A phenylalanine flanked by a leucine and an alanine sat in the middle of this site, on a long loop of 2-iminobutanoate/2-iminopropanoate deaminase from Micrococcaceae. An aspartate lay a few residues to either side, and a second loop brought a glutamate close by.

Target sequence: MSIDSPRHHFSDRLFASDAPFSHARRAGDLWFISGLIGQDPETGAVVSDDPAEQLVRLFANLRLLLEDLGVGPAALVKVTVCLVDYADFGVLNRVYAEALPAPFPARVTLQVPGLPLGARFQIDAVAEAA

The starting design, a helical minibinder of 91 residues: SSEQEEQLDKVADKVKKQLDELVEENKGEEDEEEVKDQVEQLRRIVKRSQERFARHLKRHGEAASQKLLEFYKRIFRKRAQYIIRAYSQDN

Predicted starting complex, target first:
Amino acid sequence: MSIDSPRHHFSDRLFASDAPFSHARRAGDLWFISGLIGQDPETGAVVSDDPAEQLVRLFANLRLLLEDLGVGPAALVKVTVCLVDYADFGVLNRVYAEALPAPFPARVTLQVPGLPLGARFQIDAVAEAA
Amino acid sequence: SSEQEEQLDKVADKVKKQLDELVEENKGEEDEEEVKDQVEQLRRIVKRSQERFARHLKRHGEAASQKLLEFYKRIFRKRAQYIIRAYSQDN
Repeated sequence: MSIDSPRHHFSDRLFASDAPFSHARRAGDLWFISGLIGQDPETGAVVSDDPAEQLVRLFANLRLLLEDLGVGPAALVKVTVCLVDYADFGVLNRVYAEALPAPFPARVTLQVPGLPLGARFQIDAVAEAA
Repeated sequence: SSEQEEQLDKVADKVKKQLDELVEENKGEEDEEEVKDQVEQLRRIVKRSQERFARHLKRHGEAASQKLLEFYKRIFRKRAQYIIRAYSQDN
């Protein structure tokens, strides 16, 4: 394992938050990544009403965070996807498969009544540390 | 434009002073490295936010920027408060 790296990370490339969380928390060889949505890092708004556009932004935010941690999408171990409407499951899988490399991490998908800022999707993840 | 930027800069400067004091307070302590890292992360957030605000203000004007201004001021204060409460040597 590499020498001591910070164990709590809050990215300056994502939109900032005053809520009490870190974007990522390291424990041993794993990073635990907080829920991300399709939030524009410049404005703080969800980028679009369109599900595909929200997913593209969400995965761009995830990639920025993984880069901060010194890893890429291949380091993902487990992904939790929350969506508000299973009618969007097809577009989720299409954008997901374009954004992450095969072989894919373990995954769970859950329908929820609502997400922050009216987002249609949220993803959290566990990744191996560099 | 310059008034809103001045407001944000004043909050940023106050936060920077508080963070500098926290780093100094923790020199030689067990958590020194973690404190430096957390402070540096917030410094980057403050700088990036000031840059984003300036672009937003130029593009959209004062009226459209007021909500974002208040949001950044709150973020700088709250993030600083979390770090200071976690690592202050005085109770």

Every structure and change in binding described here was predicted by computation, and none was observed experimentally.

Helix 2 of the binder ran along the target from P6 past H8, F10 and D12, and reached P41 and E42 on the second loop. Helix 3 met the central phenylalanine, F15, and followed the target through D18 to F21.

## Design 1: I45V

Binder I45, on helix 2, rested against target F10 and D12. Shortening it to valine came out ahead of the starting design in the prediction, and the substitution was kept. V45 touched the same residues, so the contacts did not explain the gain, though the smaller branched side chain may have fitted more easily.

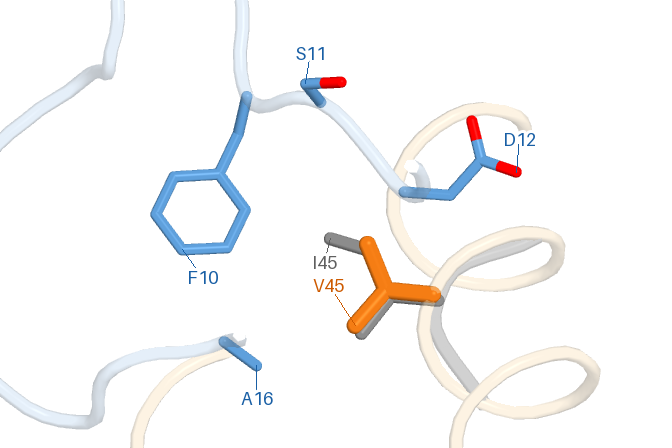
I45V beside target F10, S11, D12 and A16, with the old side chain gray, the new one orange and target residues blue. Here and below, any dashes link polar atoms that lie close in one sampled model; the text counts only contacts that most of the models share.

## Design 2: Y72I and Y82H

Two tyrosines of helix 3 were replaced. Y72 had lain against target F15, while Y82 had hydrogen-bonded to the D18 backbone and covered A19 and P20. Predicted affinity was far lower than for the best design so far, and no reliable binding pose emerged. Both replacements were shorter and perhaps could not reach the loop, but their effects could not be separated.

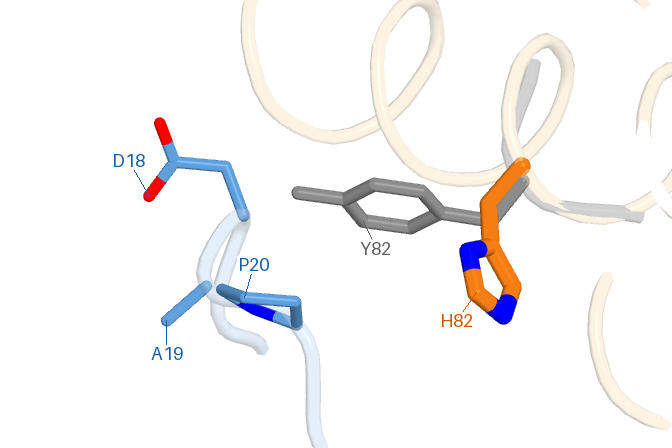
Y82H laid onto the earlier design's pose, with target D18, A19 and P20.

## Design 3: Q38M

Methionine replaced Q38 on helix 2, which had hydrogen-bonded to the backbone of target H8. The substitution was predicted to be tolerated, with essentially no change, and was not adopted. M38 leaned against H8, suggesting that nonpolar contact roughly made up for the hydrogen bond.

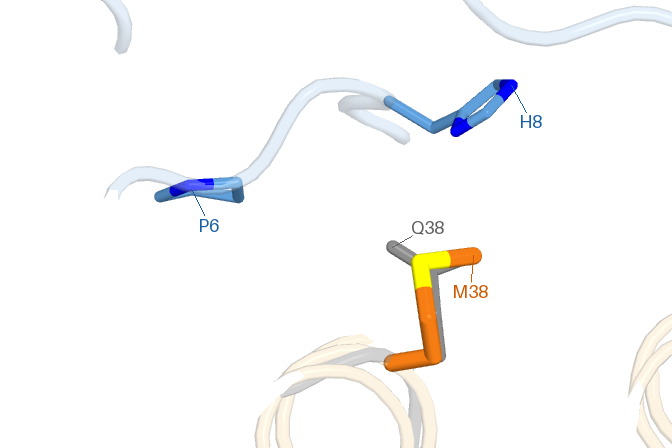
Q38M with target P6 and H8.

## Design 4: V45I and S49D

Binder V45, against target F10 and D12, went back to isoleucine, and S49, which only grazed target A16, became aspartate. This design came out far behind in the prediction and could not be placed with confidence. Isoleucine had supported a pose in the starting design, so suspicion fell mainly on D49, whose carboxylate may have been repelled by target D12.

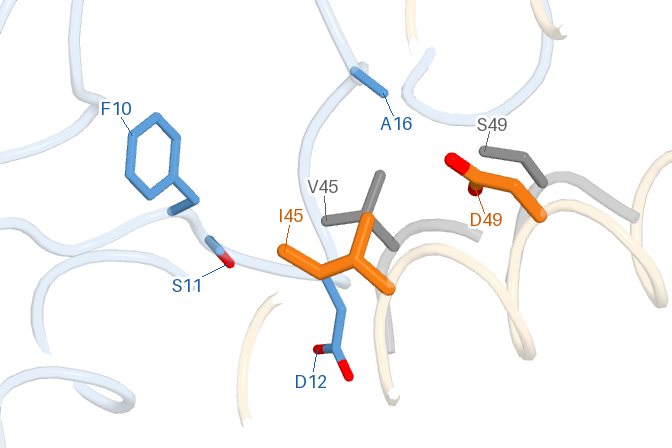
V45I and S49D with target F10, S11, D12 and A16.

## Design 5: H56F and F71Q

H56 on helix 2 had made no lasting contact with the target, and F71 on helix 3 had pressed against target F15. Changing them to phenylalanine and glutamine was expected to enhance affinity, and both substitutions were carried forward.

F56 settled against target T43, which Q71 just brushed. Binder R52 added a hydrogen bond to the backbone of target D12, and binder I75 now reached F15. The new ring on the second loop, or a closer seating of the first, could have accounted for the gain, but neither substitution was tried alone.

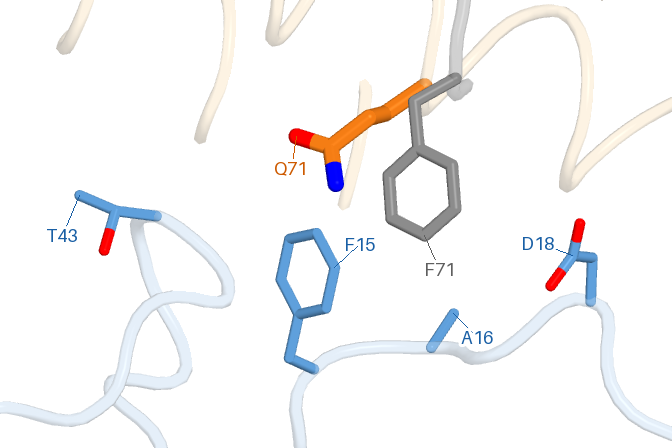
F71Q with target F15, A16, D18 and T43.

## Design 6: R48E

R48 on helix 2 lay against target D12 and formed a salt bridge with it. Reversing its charge with glutamate was predicted to be severely damaging, and left no dependable pose. The likely cause was that an attractive ion pair had become two carboxylates facing each other.

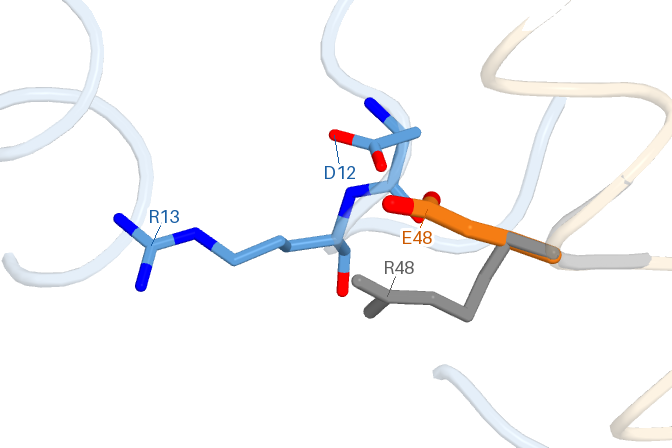
R48E overlaid on the earlier design's pose, with target D12 and R13.

## Design 7: E34I and D37K

Two acids early in helix 2 became isoleucine and lysine. In the best design so far, E34 only skimmed target R7 and H8, and D37 skimmed P6 and H8. Predicted affinity was lower, and the pair was dropped.

K37 lay along target D4 and P6 and hydrogen-bonded to the D4 backbone, while I34 found no steady partner. Binder Q41 gained a hydrogen bond to target H9, but Y82 lost its packing against target D18. New contacts at one edge may have come at the expense of the fit elsewhere.

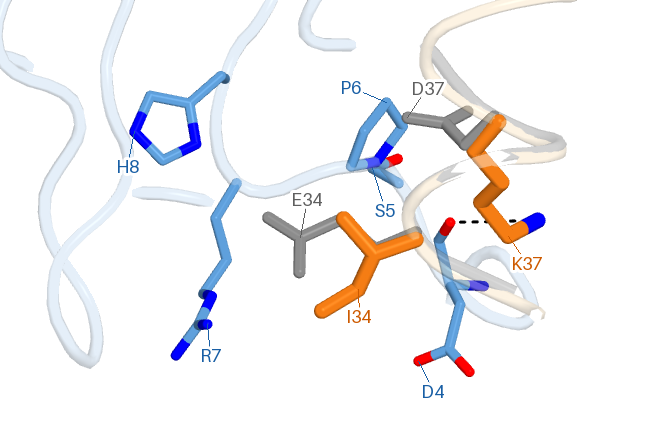
D37K and E34I with target D4, S5, P6, R7 and H8.

## Design 8: K16R and S65A

K16 on helix 1 became arginine and S65 on helix 3 became alanine; neither had been in regular contact with the target. The pair was predicted to be advantageous, and this became the best design so far. The new residues also stayed off the interface, so contacts offered no explanation. Alanine favors a helix more than serine does, and a steadier fold was one possibility.

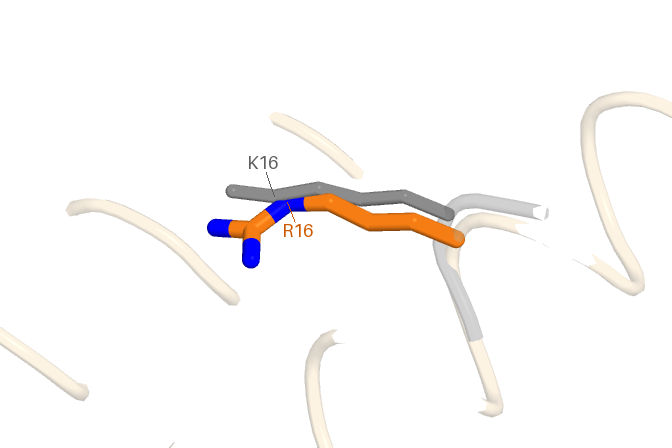
K16R on the binder, with no target residue near enough to be drawn.

## Design 9: Y82W

Binder Y82 covered target D18, A19 and P20 and hydrogen-bonded to the D18 backbone. Tryptophan here was expected to reduce affinity and was not kept. W82 covered the same residues without the hydrogen bond, and binder I75 slipped off target F15. The larger ring apparently could not stand in for the tyrosine hydroxyl.

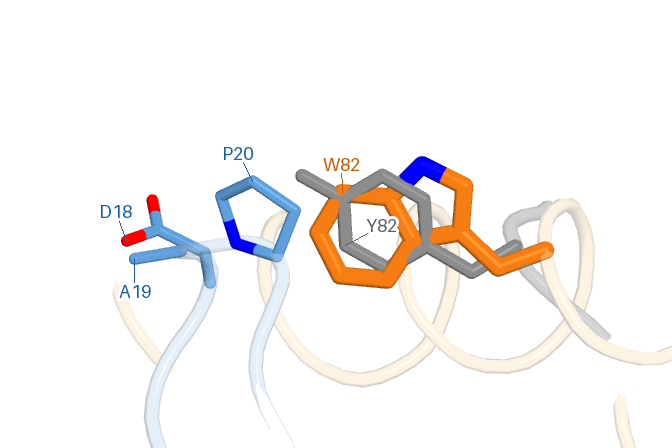
Y82W with target D18, A19 and P20.

## Design 10: V45Q and R48Y

Glutamine replaced binder V45, which touched target F10 and D12, and tyrosine replaced R48, the salt-bridge partner of D12. Predicted affinity was much lower, with no convincing pose. Putting a polar amide beside F10 and removing the positive charge from beside D12 could each have contributed.

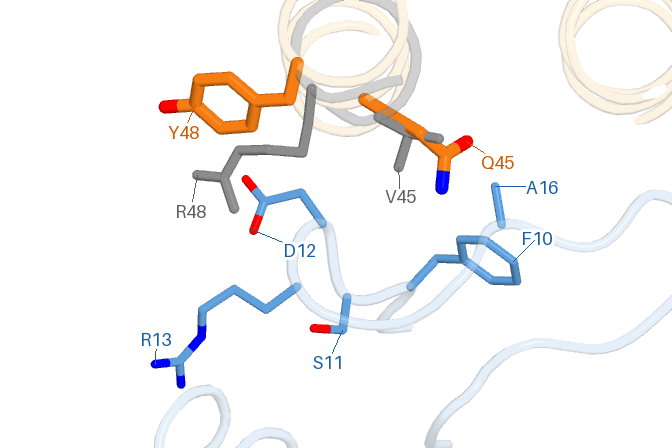
V45Q and R48Y with target F10, S11, D12, R13 and A16.

## Design 11: I75K and R79I

On helix 3, I75 nestled against target F15 through D18, while R79 leaned on F10 and hydrogen-bonded to the backbone of A19 and F21. With lysine at 75 and isoleucine at 79, the design fell far behind in the prediction, and its placement was uncertain. The lysine probably brought charge into a snug, largely nonpolar spot, and an isoleucine side chain could make none of the arginine's hydrogen bonds.

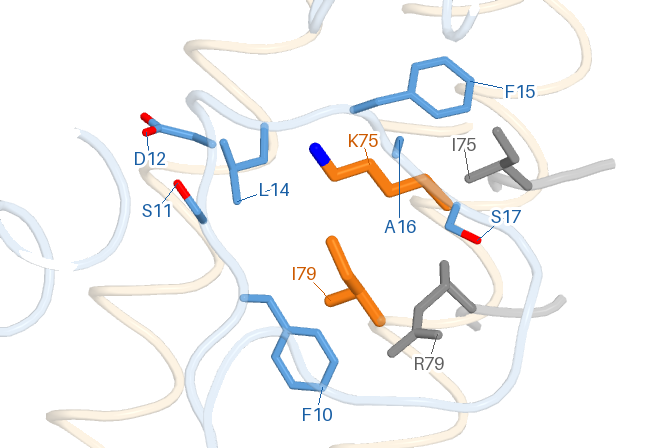
I75K and R79I with target residues including F10, F15, A16 and S17.

## Design 12: R48H and R52K

Binder R48, paired with target D12, became histidine, and R52 became lysine. R52 had tied the two target loops together, hydrogen-bonding to the backbone of D12, R13, L14 and P41, lying against P41 and E42, and forming a salt bridge with E42. The design came out behind in the prediction.

H48 held D12 through a hydrogen bond instead of a salt bridge. K52 kept the bonds to L14 and P41, but lost those to D12 and R13 and the E42 salt bridge. Helix 3 gained contacts with target E42 and T43, while its R74 and I75 stopped packing against D18. The replacements seemed to do only part of the arginines' work.

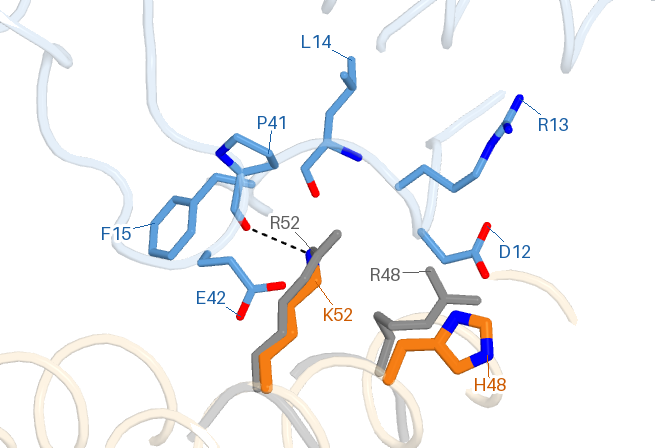
R52K and R48H with target D12, R13, L14, F15, P41 and E42.

## Design 13: I75L

Binder I75, in contact with target F15, A16, S17 and D18, was exchanged for its isomer leucine. This was expected to reduce affinity sharply. L75 touched only A16. On helix 2, R52 lost its backbone bonds to target D12 and L14, and R55 its salt bridge to E42, although binder Y72 gained a bond to the E42 backbone. Isoleucine's branch near the main chain probably helped seat the loop for both helices.

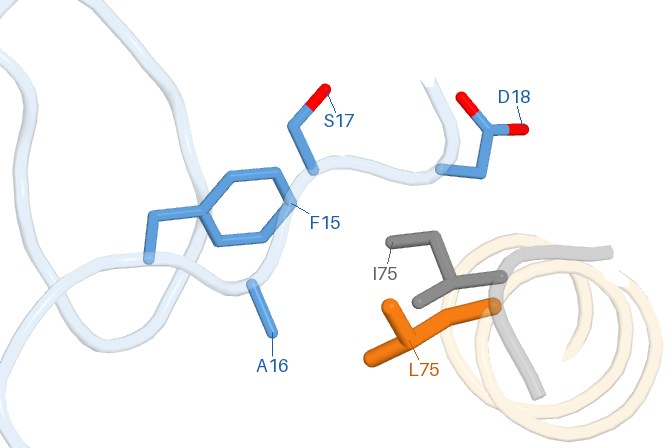
I75L with target F15, A16, S17 and D18.

## Design 14: R44M and R48E

Binder R44 and R48 both lay against target D12, with R48 supplying the salt bridge. Methionine at 44 with glutamate at 48 was predicted to be highly damaging, and no trustworthy pose was found. R48E had done the same alone, so repulsion from D12 was a sufficient explanation, and little could be learned about M44.

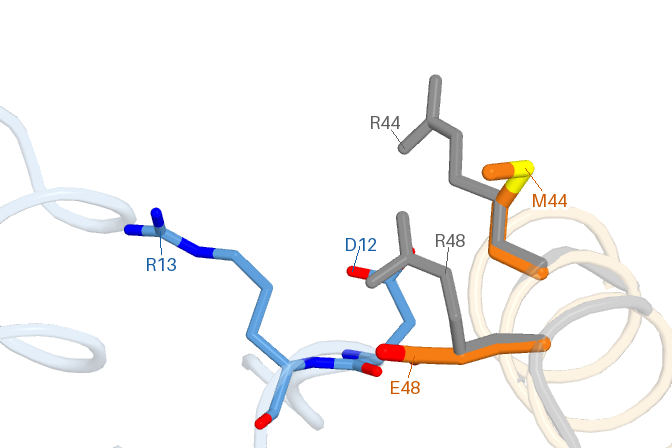
R48E and R44M superimposed on the earlier design's pose, with target D12 and R13.

## Design 15: D37H and R44P

On helix 2, histidine replaced D37, which rested on target P6, and proline replaced R44, beside target D12. Predicted affinity was far lower.

H37 kept the P6 contact and bonded to the H8 backbone, P44 still touched D12, and binder Q41 gained contact with target H9. However, binder Q38 lost its bond to H8, R48 its packing against D12, and R52 its bond to the D12 backbone. Proline lacks the amide hydrogen a helix relies on and may have distorted helix 2, though it was not tested alone.

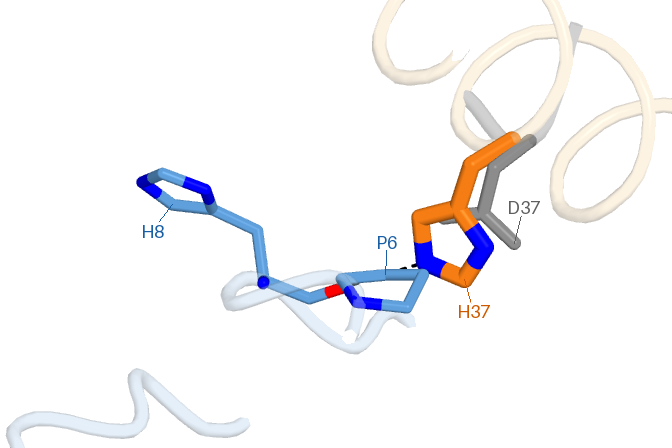
D37H with target P6 and H8.

## Design 16: R44L and R79K

Binder R44, against target D12, became leucine. Lysine replaced R79, which touched target F10 and bonded to the A19 and F21 backbone. The pair was expected to reduce affinity greatly, and gave no well-defined complex. Lysine preserved the charge at 79 but perhaps could not span the backbone as a guanidinium group did; losing R44 may also have mattered.

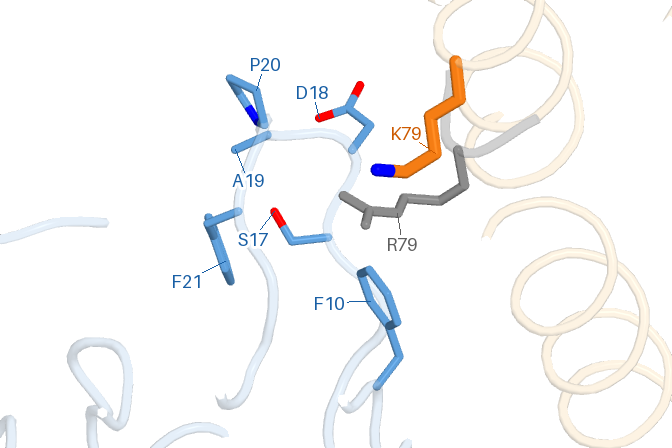
R79K with target F10, S17, D18, A19, P20 and F21.

## Design 17: R52W and F56Y

Tryptophan replaced binder R52, the link between the target loops, and tyrosine replaced F56, which sat on target T43. The prediction put this design far behind, without a credible pose. Tryptophan seemed the likelier cause, since a bulky neutral ring could hardly reproduce the arginine's hydrogen bonds and salt bridge, but the tyrosine's share was unknown.

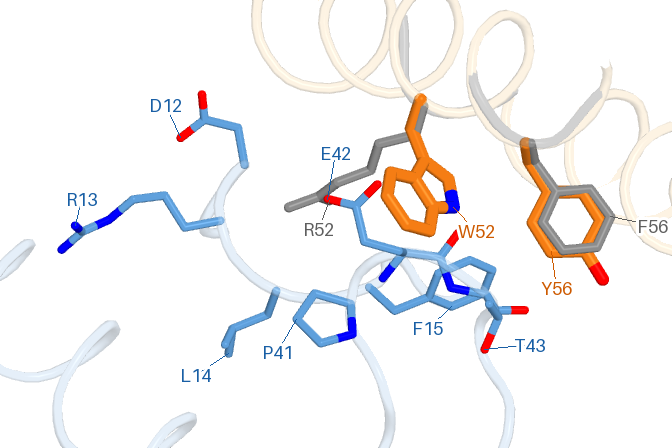
R52W and F56Y laid onto the earlier design's pose, with target D12 to F15 and P41 to T43.

## Design 18: Q38A and Q41S

Two glutamines of helix 2 were shortened, to alanine and serine. Both had hydrogen-bonded to the backbone of target H8, and Q41 also to that of F10. The change was predicted to be very damaging, and the binder could not be reliably positioned. Because methionine had been tolerated at 38, the loss probably reflected the missing Q41 bonds, the reduced bulk at 38, or both.

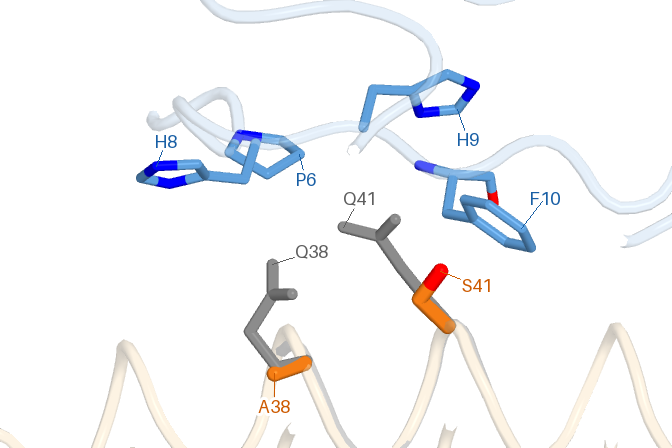
Q41S and Q38A overlaid on the earlier design's pose, with target P6, H8, H9 and F10.

## The final design and what the target wants

Design 8 was the best overall, carrying K16R, I45V, H56F, S65A and F71Q, and its predicted affinity was far higher than that of the starting design.

Final sequence: SSEQEEQLDKVADKVRKQLDELVEENKGEEDEEEVKDQVEQLRRVVKRSQERFARFLKRHGEAAAQKLLEQYKRIFRKRAQYIIRAYSQDN

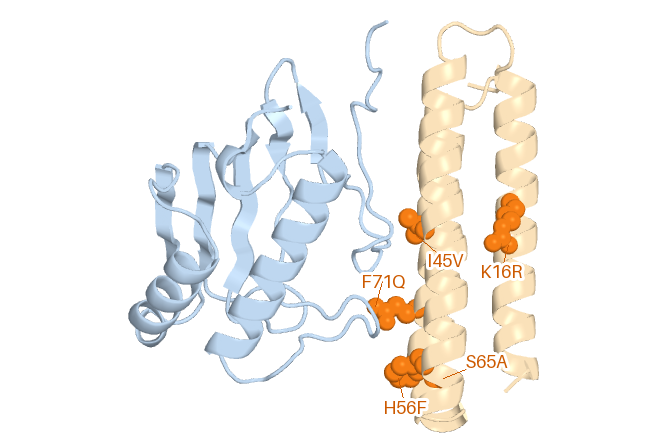
The whole final complex, with the target pale blue, the binder pale orange and side chains that differ from the start as orange spheres.

The predictions favored a binder that met the loops' acids with positive charge and their exposed backbone with long hydrogen-bonding side chains. On helix 2, that meant R48 for target D12 and R52 between the loops, with R55 also pairing with target E42. Q41 held the backbone of target H8 and F10, while position 38 accepted glutamine or methionine. Valine was preferred to isoleucine at 45, and phenylalanine at 56, against target T43, was favored in combination with Q71.

On helix 3, the clearest preferences were for isoleucine at 75, fitted against target F15 through D18, and for tyrosine over tryptophan at 82, bonding to the D18 backbone. R79 bonded to the backbone of target A19 and F21, although it was only ever changed alongside another residue. In the final model, binder L68, Q71 and Y72 also surrounded F15, and R74 and K78 flanked D18.

The predictions argued against acids near target D12 and, less directly, against proline within helix 2 or shortening the side chains that reached the target backbone. Even conservative exchanges deserved caution, since these loops appeared to want particular shapes and hydrogen-bond geometry as well as complementary charge.